Editing a nanobody against a bacterial ryanodine receptor

The target, the bacterial ryanodine receptor Ryr or possibly one domain of it: MKETYTPQSVDTSKINLPGSIMELVELLAQNSHDIWAQRRIQEGWTFGTSRDDVNKKHPCLVPYQQLPESEKEYDRDSVTATIKVIIALGYVIEKRKETFNDKKLHRFT

The starting nanobody: QLQLVESGGGLVQAGGSMRLSCAASRNIFGDSMGWHRQAPGKQRELVAKILNSDIKYADSVKGRFTISRDNTKNTVYLQMNSLKVEDTAVYYCAAKDFAEKVLYWGQGTQVTVSS

Co-folded model of the target and the binder:
């Protein structure tokens, strides 16, 4: 008998995200970028046109909206992957609707 | 400090097939890997991306191209079938290192599809 840890990720190959989720993907990608940038700045990094580990310069130390589209496209991948796992596991993601007195109607935690 | 080296490009007749390879200098498991292409006078465009089991293709190549990955060889492939003259471009491998927030690029390999 052999006891082997064989990691297996959730198969999301058949999950397609609805277009309505893309606003959320952008917000989460921006938040992830900002958290990464905060850590780099706390460590003494600043913007530079090229990555320079000796002088702690990084070209992505700009606001998310100023990143090249190629950078943003890949930044969305980790967010998208997590959302697909959520859906594959049988959950739904809905944006809470806000109306007059909505805070007291249909509350969820 | 990730090096990406593309290979497998060349000349092929329309309707033919070709497989590109991208060798990475380190383990790429967990990275988002992609193929992009740039035709003369045009902007570089996404062809295909893979992250774990999630795959995305550009509409222009869907059904004809297949991206795959062999993590034991740190290699990503692009199988190109039913090639068209419009597929002529320099093809670049890209890898996103999420921990460092860096997008790495290879040097590119030329694919030329003749009619």
């Amino acid at each position: 008998m052999k006891e082997t840890y064989t990691p297996q990720s959730v198969d999301t190959s058949k999950i397609n995200l609805p277009g309505s989720i893309m606003e959320l993907v952008e917000l989460l990608a921006q938040n992830s970028h900002d958290i990464w940038a905060q850590r780099r700045i706390q460590e003494g990094w600043t913007f530079g046109t090229s990555r320079d580990d000796v002088n702690k310069k990084h070209p992505c130390l700009v606001p998310y909206q100023q990143l090249p589209e190629s950078e943003k496209e890949y930044d969305r991948d980790s967010v998208t992957a997590t959302i697909k796992v959520i859906i594959a596991l049988g959950y739904v993601i809905e944006k809470r609707k806000e109306t007059f007195n909505d805070k007291k109607l249909h509350r969820f935690t | 400090q990730l090096q990406l080296v593309e290979s497998g490009g060349g000349l092929v007749q329309a309707g033919g097939s070709m497989r590109l390879s991208c060798a990475a200098s380190r383990n790429i498991f967990g990275d988002s890997m992609g193929w992009h292409r740039q035709a003369p006078g045009k902007q570089r465009e996404l062809v295909a991306k893979i992250l774990n089991s999630d795959i995305k293709y550009a509409d222009s190549v869907k059904g004809r191209f297949t991206i795959s990955r062999d993590n034991t060889k740190n290699t990503v492939y692009l199988q190109m079938n039913s090639l068209k003259v419009e597929d002529t471009a320099v093809y670049y491998c890209a890898a996103k290192d999420f921990a460092e927030k860096v997008l790495y690029w290879g040097q590119g390999t030329q694919v030329t599809v003749s009619s």

The site is largely helical. The target presents Tyr74 and Ser78 among the acidic Glu71, Asp75 and Asp77, with Ala81 and Lys84 further along. Its Trp36, Arg40, Arg51, His58 and Cys60 supply more of the surface. Numbering is sequential along each chain and follows no antibody scheme. From here on, residues belong to the binder unless marked as the target's.

All structures and outcomes here are computed, and no binding has been measured. Each round is compared with the baseline, the best design up to that point.

Round 1 tries Leu51→Asp in CDR2, and the prediction is a loss in affinity. Leucine rests against target Asp77, whereas the variant has no reliable pose. Placing one carboxylate beside another probably causes repulsion.

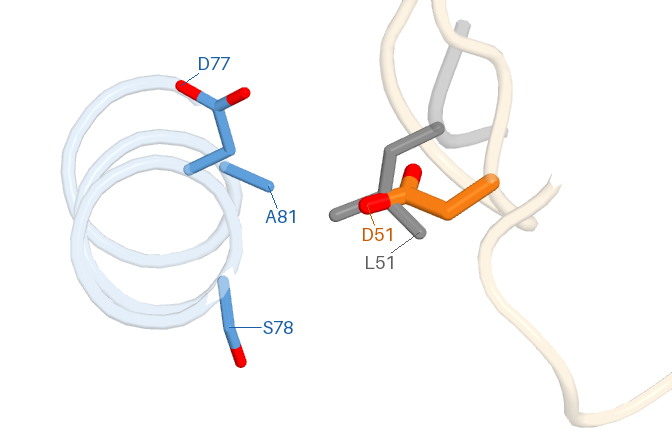
Leu51→Asp near target Asp77, Ser78 and Ala81, with the old side chain gray, the new one orange and target residues blue. The close-ups each come from a single predicted structure, whose polar contacts are dashed; a bond that most other predictions lack is treated as absent in the text.

As I read the prediction, round 2's Leu103→Phe in CDR3 is a non-event for binding. Leucine touches target Ser70, Glu71 and Tyr74, while phenylalanine keeps only the last. Elsewhere, Ser32 and His36 lose hydrogen bonds as Lys56, Phe98 and Lys101 gain contacts, perhaps an even trade. Leucine stays.

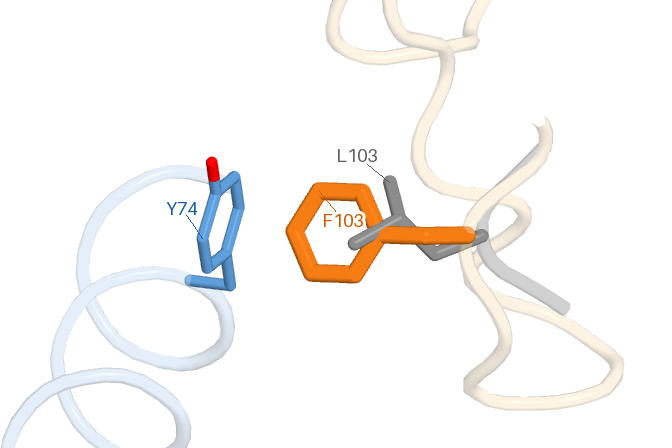
Leu103→Phe beside target Tyr74, with the old binder overlaid on the new pose.

In terms of predicted binding, round 3's Asp54→Trp with Lys96→Gly is a step backward. Asp54 in CDR2 hydrogen-bonds to target Thr12 and touches target Lys84, while Lys96 in CDR3 forms salt bridges with target Glu71 and Asp75. The variant removes both charges and cannot be placed with confidence, but neither edit can be blamed alone.

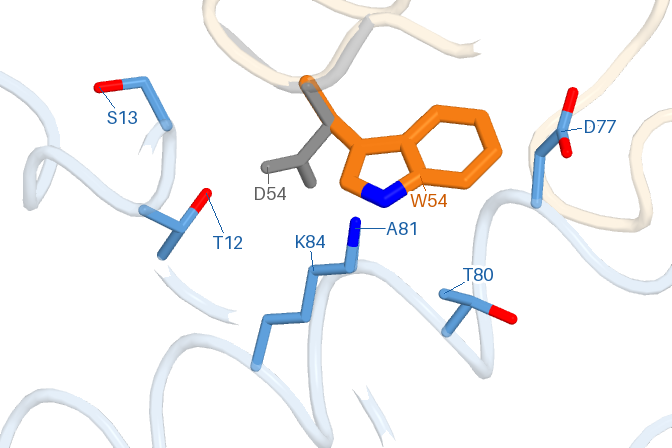
Asp54→Trp overlaid on the earlier pose, with target Thr12, Ser13, Asp77, Thr80, Ala81 and Lys84.

In round 4, Lys101→Ala with Leu103→Trp is predicted to disfavor complex formation. Lys101 in CDR3 lies against target Trp36 and pairs with target Asp75. No dependable pose emerges for the variant. The missing lysine, the bulky tryptophan or both could be responsible.

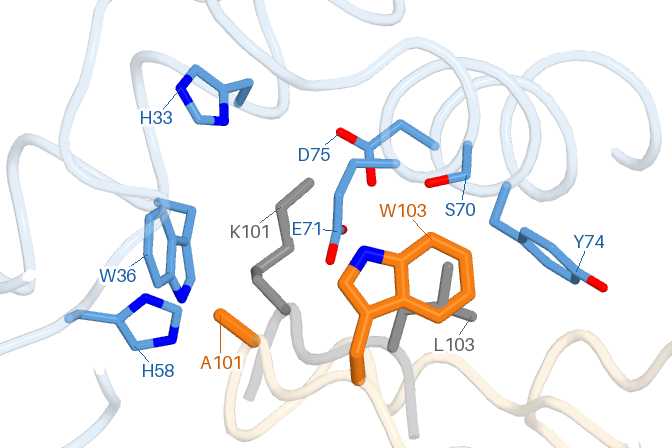
Lys101→Ala and Leu103→Trp overlaid on the earlier pose, with target His33, Trp36, His58, Ser70, Glu71, Tyr74 and Asp75.

What Lys56→Asn does to modelled binding in round 5 is essentially nothing. This CDR2 lysine forms a salt bridge with target Glu73, and the shorter, neutral asparagine makes no lasting contact. That bridge appears dispensable, though the baseline keeps its lysine.

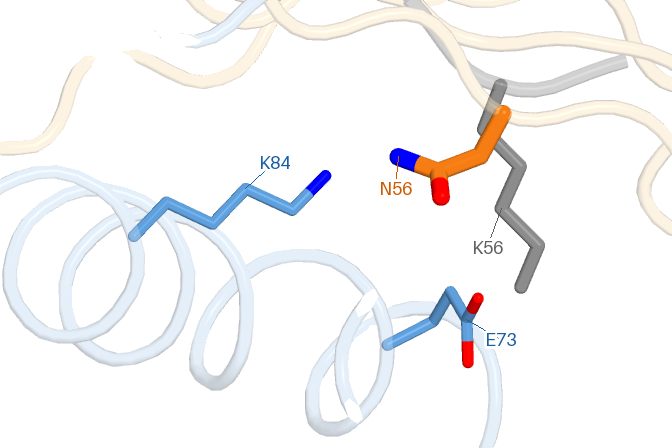
Lys56→Asn with target Glu73 and Lys84.

Round 6 brings Glu100→Asp in CDR3, which matches the baseline in the computation. Glutamate pairs with target Arg51, and its backbone bonds to target His58. Aspartate pairs with target Arg40 and Arg51, and its backbone bonds to target Trp36 instead. Either acid seems to suit this basic patch, and glutamate stays.

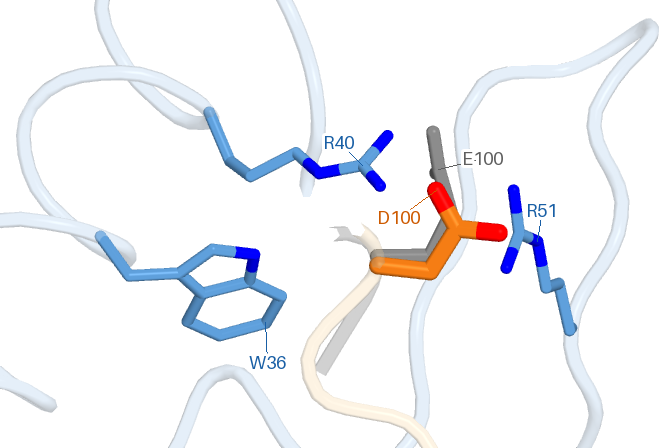
Glu100→Asp with target Trp36, Arg40 and Arg51.

Round 7's variant, Ser53→Asp in CDR2, shows no change in predicted affinity and is set aside. Serine only grazes the target loop from Val10 to Ser13. Aspartate brings a like charge near target Asp11, apparently at little cost in so loose a contact.

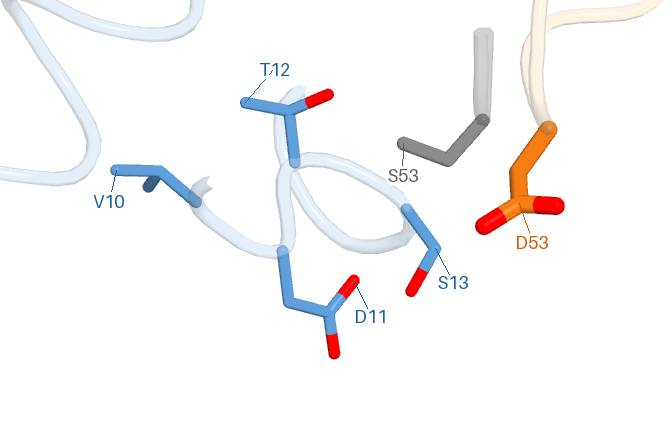
Ser53→Asp with target Val10, Asp11, Thr12 and Ser13.

The way I see it, Leu103→Arg in round 8 is a predicted gain for binding, and it enters the baseline. Arginine still lies against target Tyr74 and adds hydrogen bonds to target Ser70 and Tyr74. Elsewhere, Lys56 pairs with target Asp77, Phe98 reaches target Tyr74, and the Ala99 backbone bonds to target Trp36, while Ser32 and His36 lose hydrogen bonds. Phenylalanine produces many of the same shifts without benefit, so the new hydrogen bonds may make the difference.

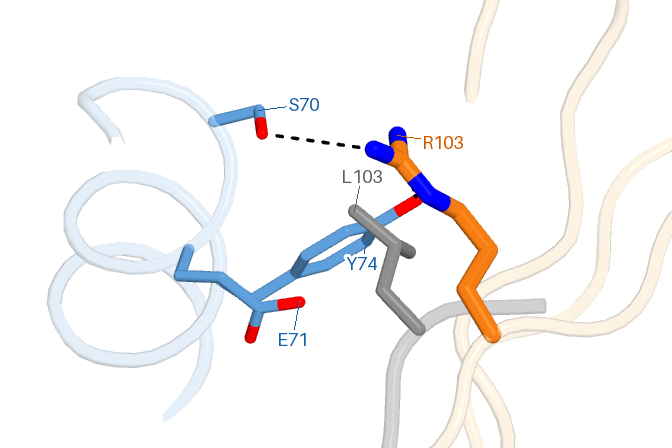
Leu103→Arg with target Ser70, Glu71 and Tyr74.

For computed binding, round 9's Phe98→Val in CDR3 is a step back from the baseline. The ring spans target Tyr74 and Ser78, whereas valine only brushes the serine, probably for lack of reach. A new backbone hydrogen bond between Glu100 and target Arg51 does not compensate.

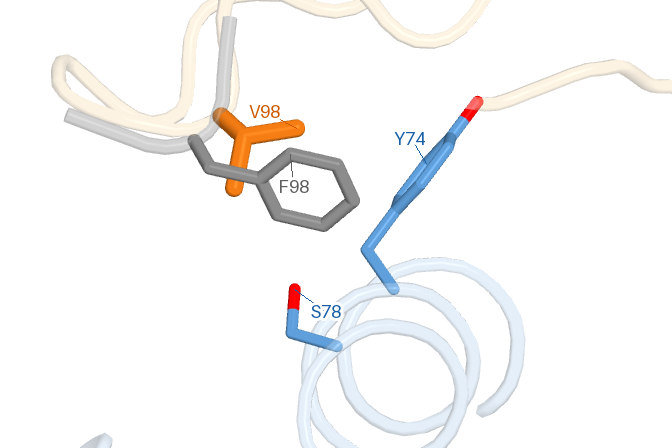
Phe98→Val with target Tyr74 and Ser78.

In round 10, Lys49→Tyr with Lys101→Gln is expected to strongly disfavor complex formation. Lys49 in CDR2 pairs with target Asp77. Lys101 pairs with target Asp75 and also contacts target His33, Trp36, His58 and Cys60. The variant has no trustworthy pose, plausibly because it withdraws two positive charges from an acidic surface, though their separate effects are unknown.

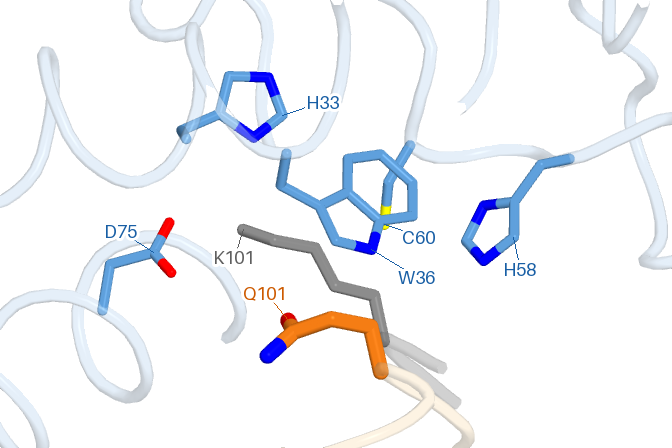
Lys101→Gln overlaid on the earlier pose, with target His33, Trp36, His58, Cys60 and Asp75.

What Lys96→Tyr does to predicted binding in round 11 is improve it, and the edit is carried forward. The salt bridge to target Glu71 becomes a hydrogen bond plus packing, and contact with target Tyr74 remains. Tyrosine may help by offering a broad ring while keeping a polar tip. Ala99 and Glu100 also gain backbone hydrogen bonds to target Arg40 and Arg51, respectively, while Lys101 loses its bond to target His33.

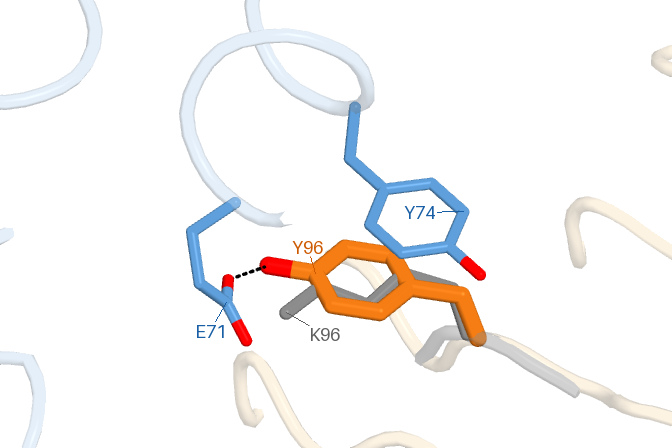
Lys96→Tyr with target Glu71 and Tyr74.

Round 12 tests Ile28→Thr in CDR1, which is computed to match the baseline and is not kept. Neither side chain holds a steady contact with the target, so the added polarity presumably has little to act on.

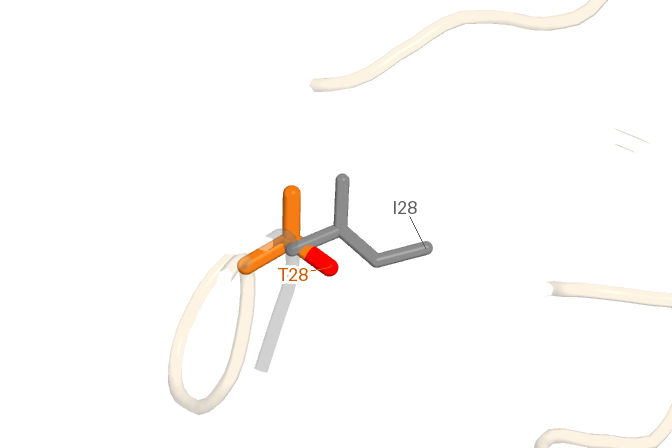
Ile28→Thr, with no target residue near enough to draw.

Round 13's variant, Asp54→Trp with Arg103→Phe, shows a large loss in predicted affinity. Tryptophan lies against target Asp77, Thr80 and Lys84 but gives up aspartate's salt bridge to that lysine. Leu51 and Lys56 both lose their hold on target Asp77. Phenylalanine touches target Tyr74, as arginine does. The contacts point toward a disturbed CDR2, although Trp54 is never tested alone.

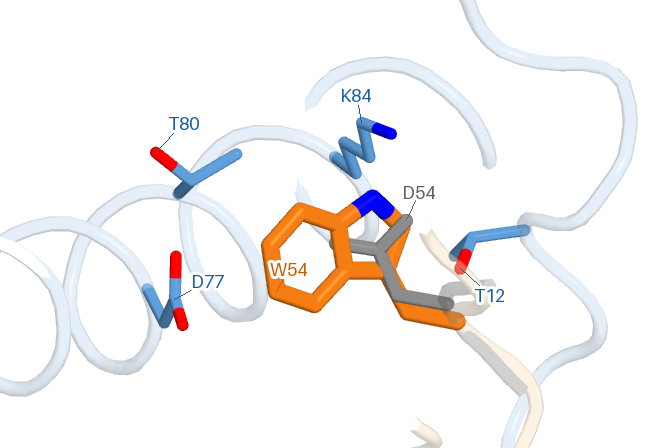
Asp54→Trp with target Thr12, Asp77, Thr80 and Lys84.

I read round 14's Lys101→Thr with Val102→Gln as a large loss for modelled binding. In the baseline, Lys101 touches target Trp36 and Cys60 and pairs with target Asp75, while Val102 leans on target Arg51. The variant cannot be positioned reliably. Threonine lacks lysine's reach and charge, but the neighboring glutamine may also contribute.

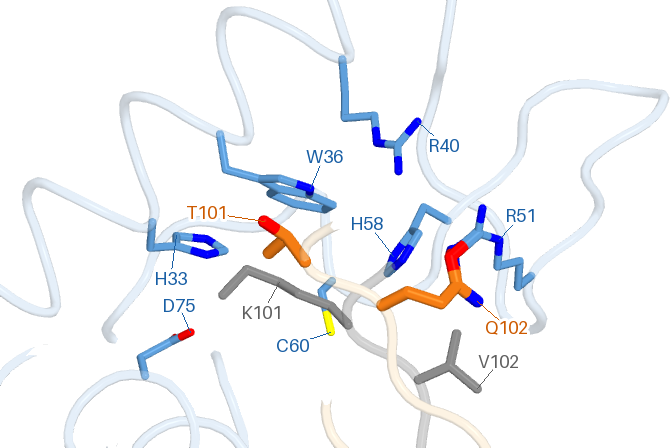
Lys101→Thr and Val102→Gln with target His33, Trp36, Arg40, Arg51, His58, Cys60 and Asp75.

In terms of predicted binding, Phe98→Ser in round 15 is a long step backward. Packing against target Tyr74 and Ser78 disappears, leaving a glancing touch on target Trp36. A small polar side chain seems unable to cover the surface that the ring occupies.

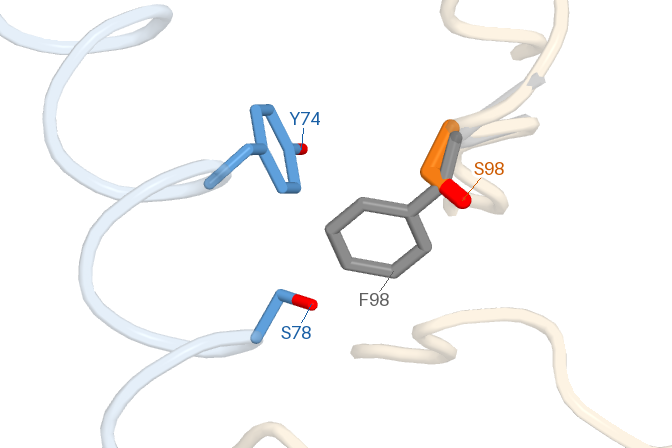
Phe98→Ser with target Tyr74 and Ser78.

In round 16, Tyr96→Phe is predicted to weigh heavily against complex formation. The ring still meets target Tyr74 but loses both the hydrogen bond and the packing with target Glu71. Ala99 also lets go of target Arg40, and Lys101 trades target Cys60 for target His33. Since only a hydroxyl is removed, that group appears central to tyrosine's advantage.

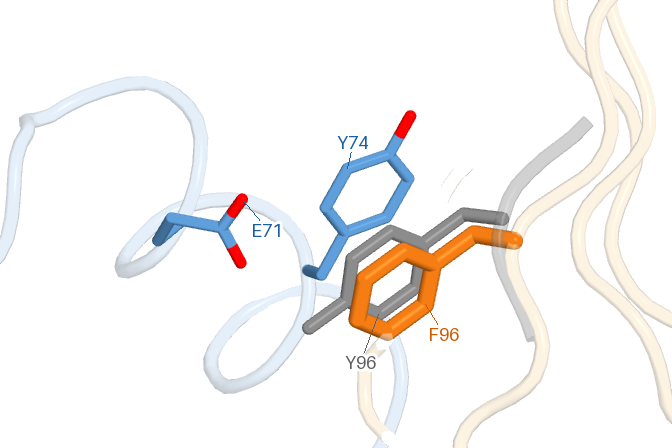
Tyr96→Phe with target Glu71 and Tyr74.

What Glu100→Met does to computed binding in round 17 is next to nothing, so glutamate remains. Methionine forfeits salt bridges to target Arg40 and Arg51, yet keeps the packing against the latter and the backbone bond to target His58. Together with the aspartate result, this suggests a tolerant position where charge is optional.

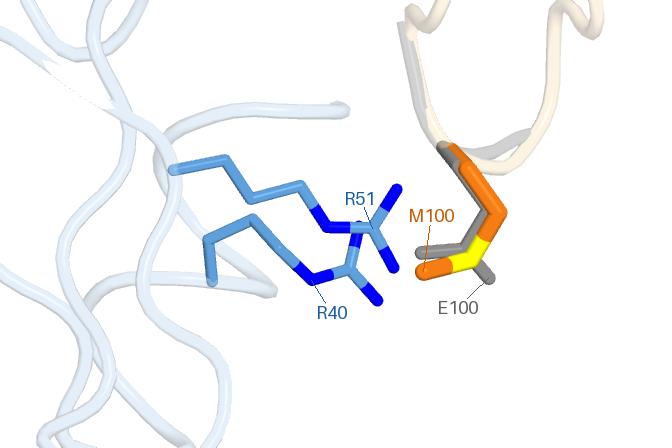
Glu100→Met with target Arg40 and Arg51.

Round 18 brings Phe98→Ile, which falls far below the baseline in the prediction. Isoleucine loses target Tyr74 and scarcely reaches target Ser78, and Ala99 loses its backbone bond to target Arg40. As with valine, a branched hydrophobic group seems a poor substitute for a flat ring.

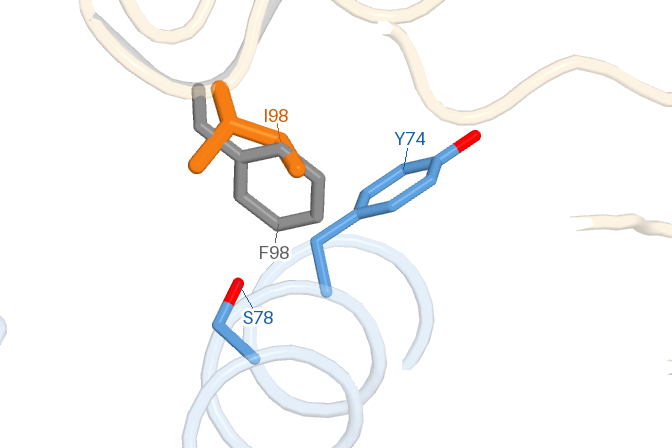
Phe98→Ile with target Tyr74 and Ser78.

Round 19's variant, Asn52→Tyr with Arg103→Leu, shows a gain in predicted affinity, and both edits are kept. In CDR2, asparagine only skims target Ser9, whereas tyrosine settles against target Ala81. Leucine makes fainter contact with target Tyr74 than arginine does, and Glu100 loses its backbone bond to target Arg51. Covering the small, nonpolar alanine is a plausible benefit, but the pair must share the credit.

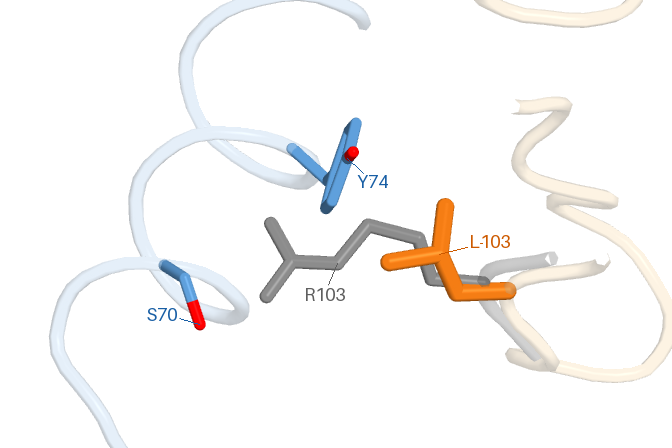
Arg103→Leu with target Ser70 and Tyr74.

The best design overall is this one: QLQLVESGGGLVQAGGSMRLSCAASRNIFGDSMGWHRQAPGKQRELVAKILYSDIKYADSVKGRFTISRDNTKNTVYLQMNSLKVEDTAVYYCAAYDFAEKVLYWGQGTQVTVSS

It differs from the start by Asn52→Tyr and Lys96→Tyr, since position 103 has returned to leucine. It is predicted to bind far better than the starting nanobody, with moderate confidence in the modelled interface.

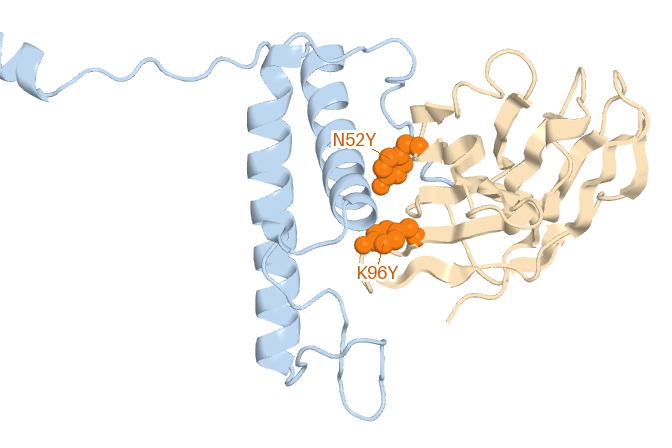
The final complex, with the target pale blue, the binder pale orange and side chains that differ from the start as orange spheres.

The predictions favor a binder that sets two CDR3 rings against target Tyr74: phenylalanine at 98, which also covers target Ser78, and tyrosine at 96, whose hydroxyl can reach target Glu71. They also favor keeping Lys101 opposite target Asp75, Lys49 opposite target Asp77 and Asp54 opposite target Lys84, and adding Tyr52 over target Ala81, though all of that evidence comes from paired edits. Positions 28, 53, 56 and 100 tolerate the replacements tried, and the preference at 103 may depend on the rest of the design. The changes to avoid are a smaller, nonaromatic side chain at 98, loss of the hydroxyl at 96, and an acid in place of Leu51 beside target Asp77.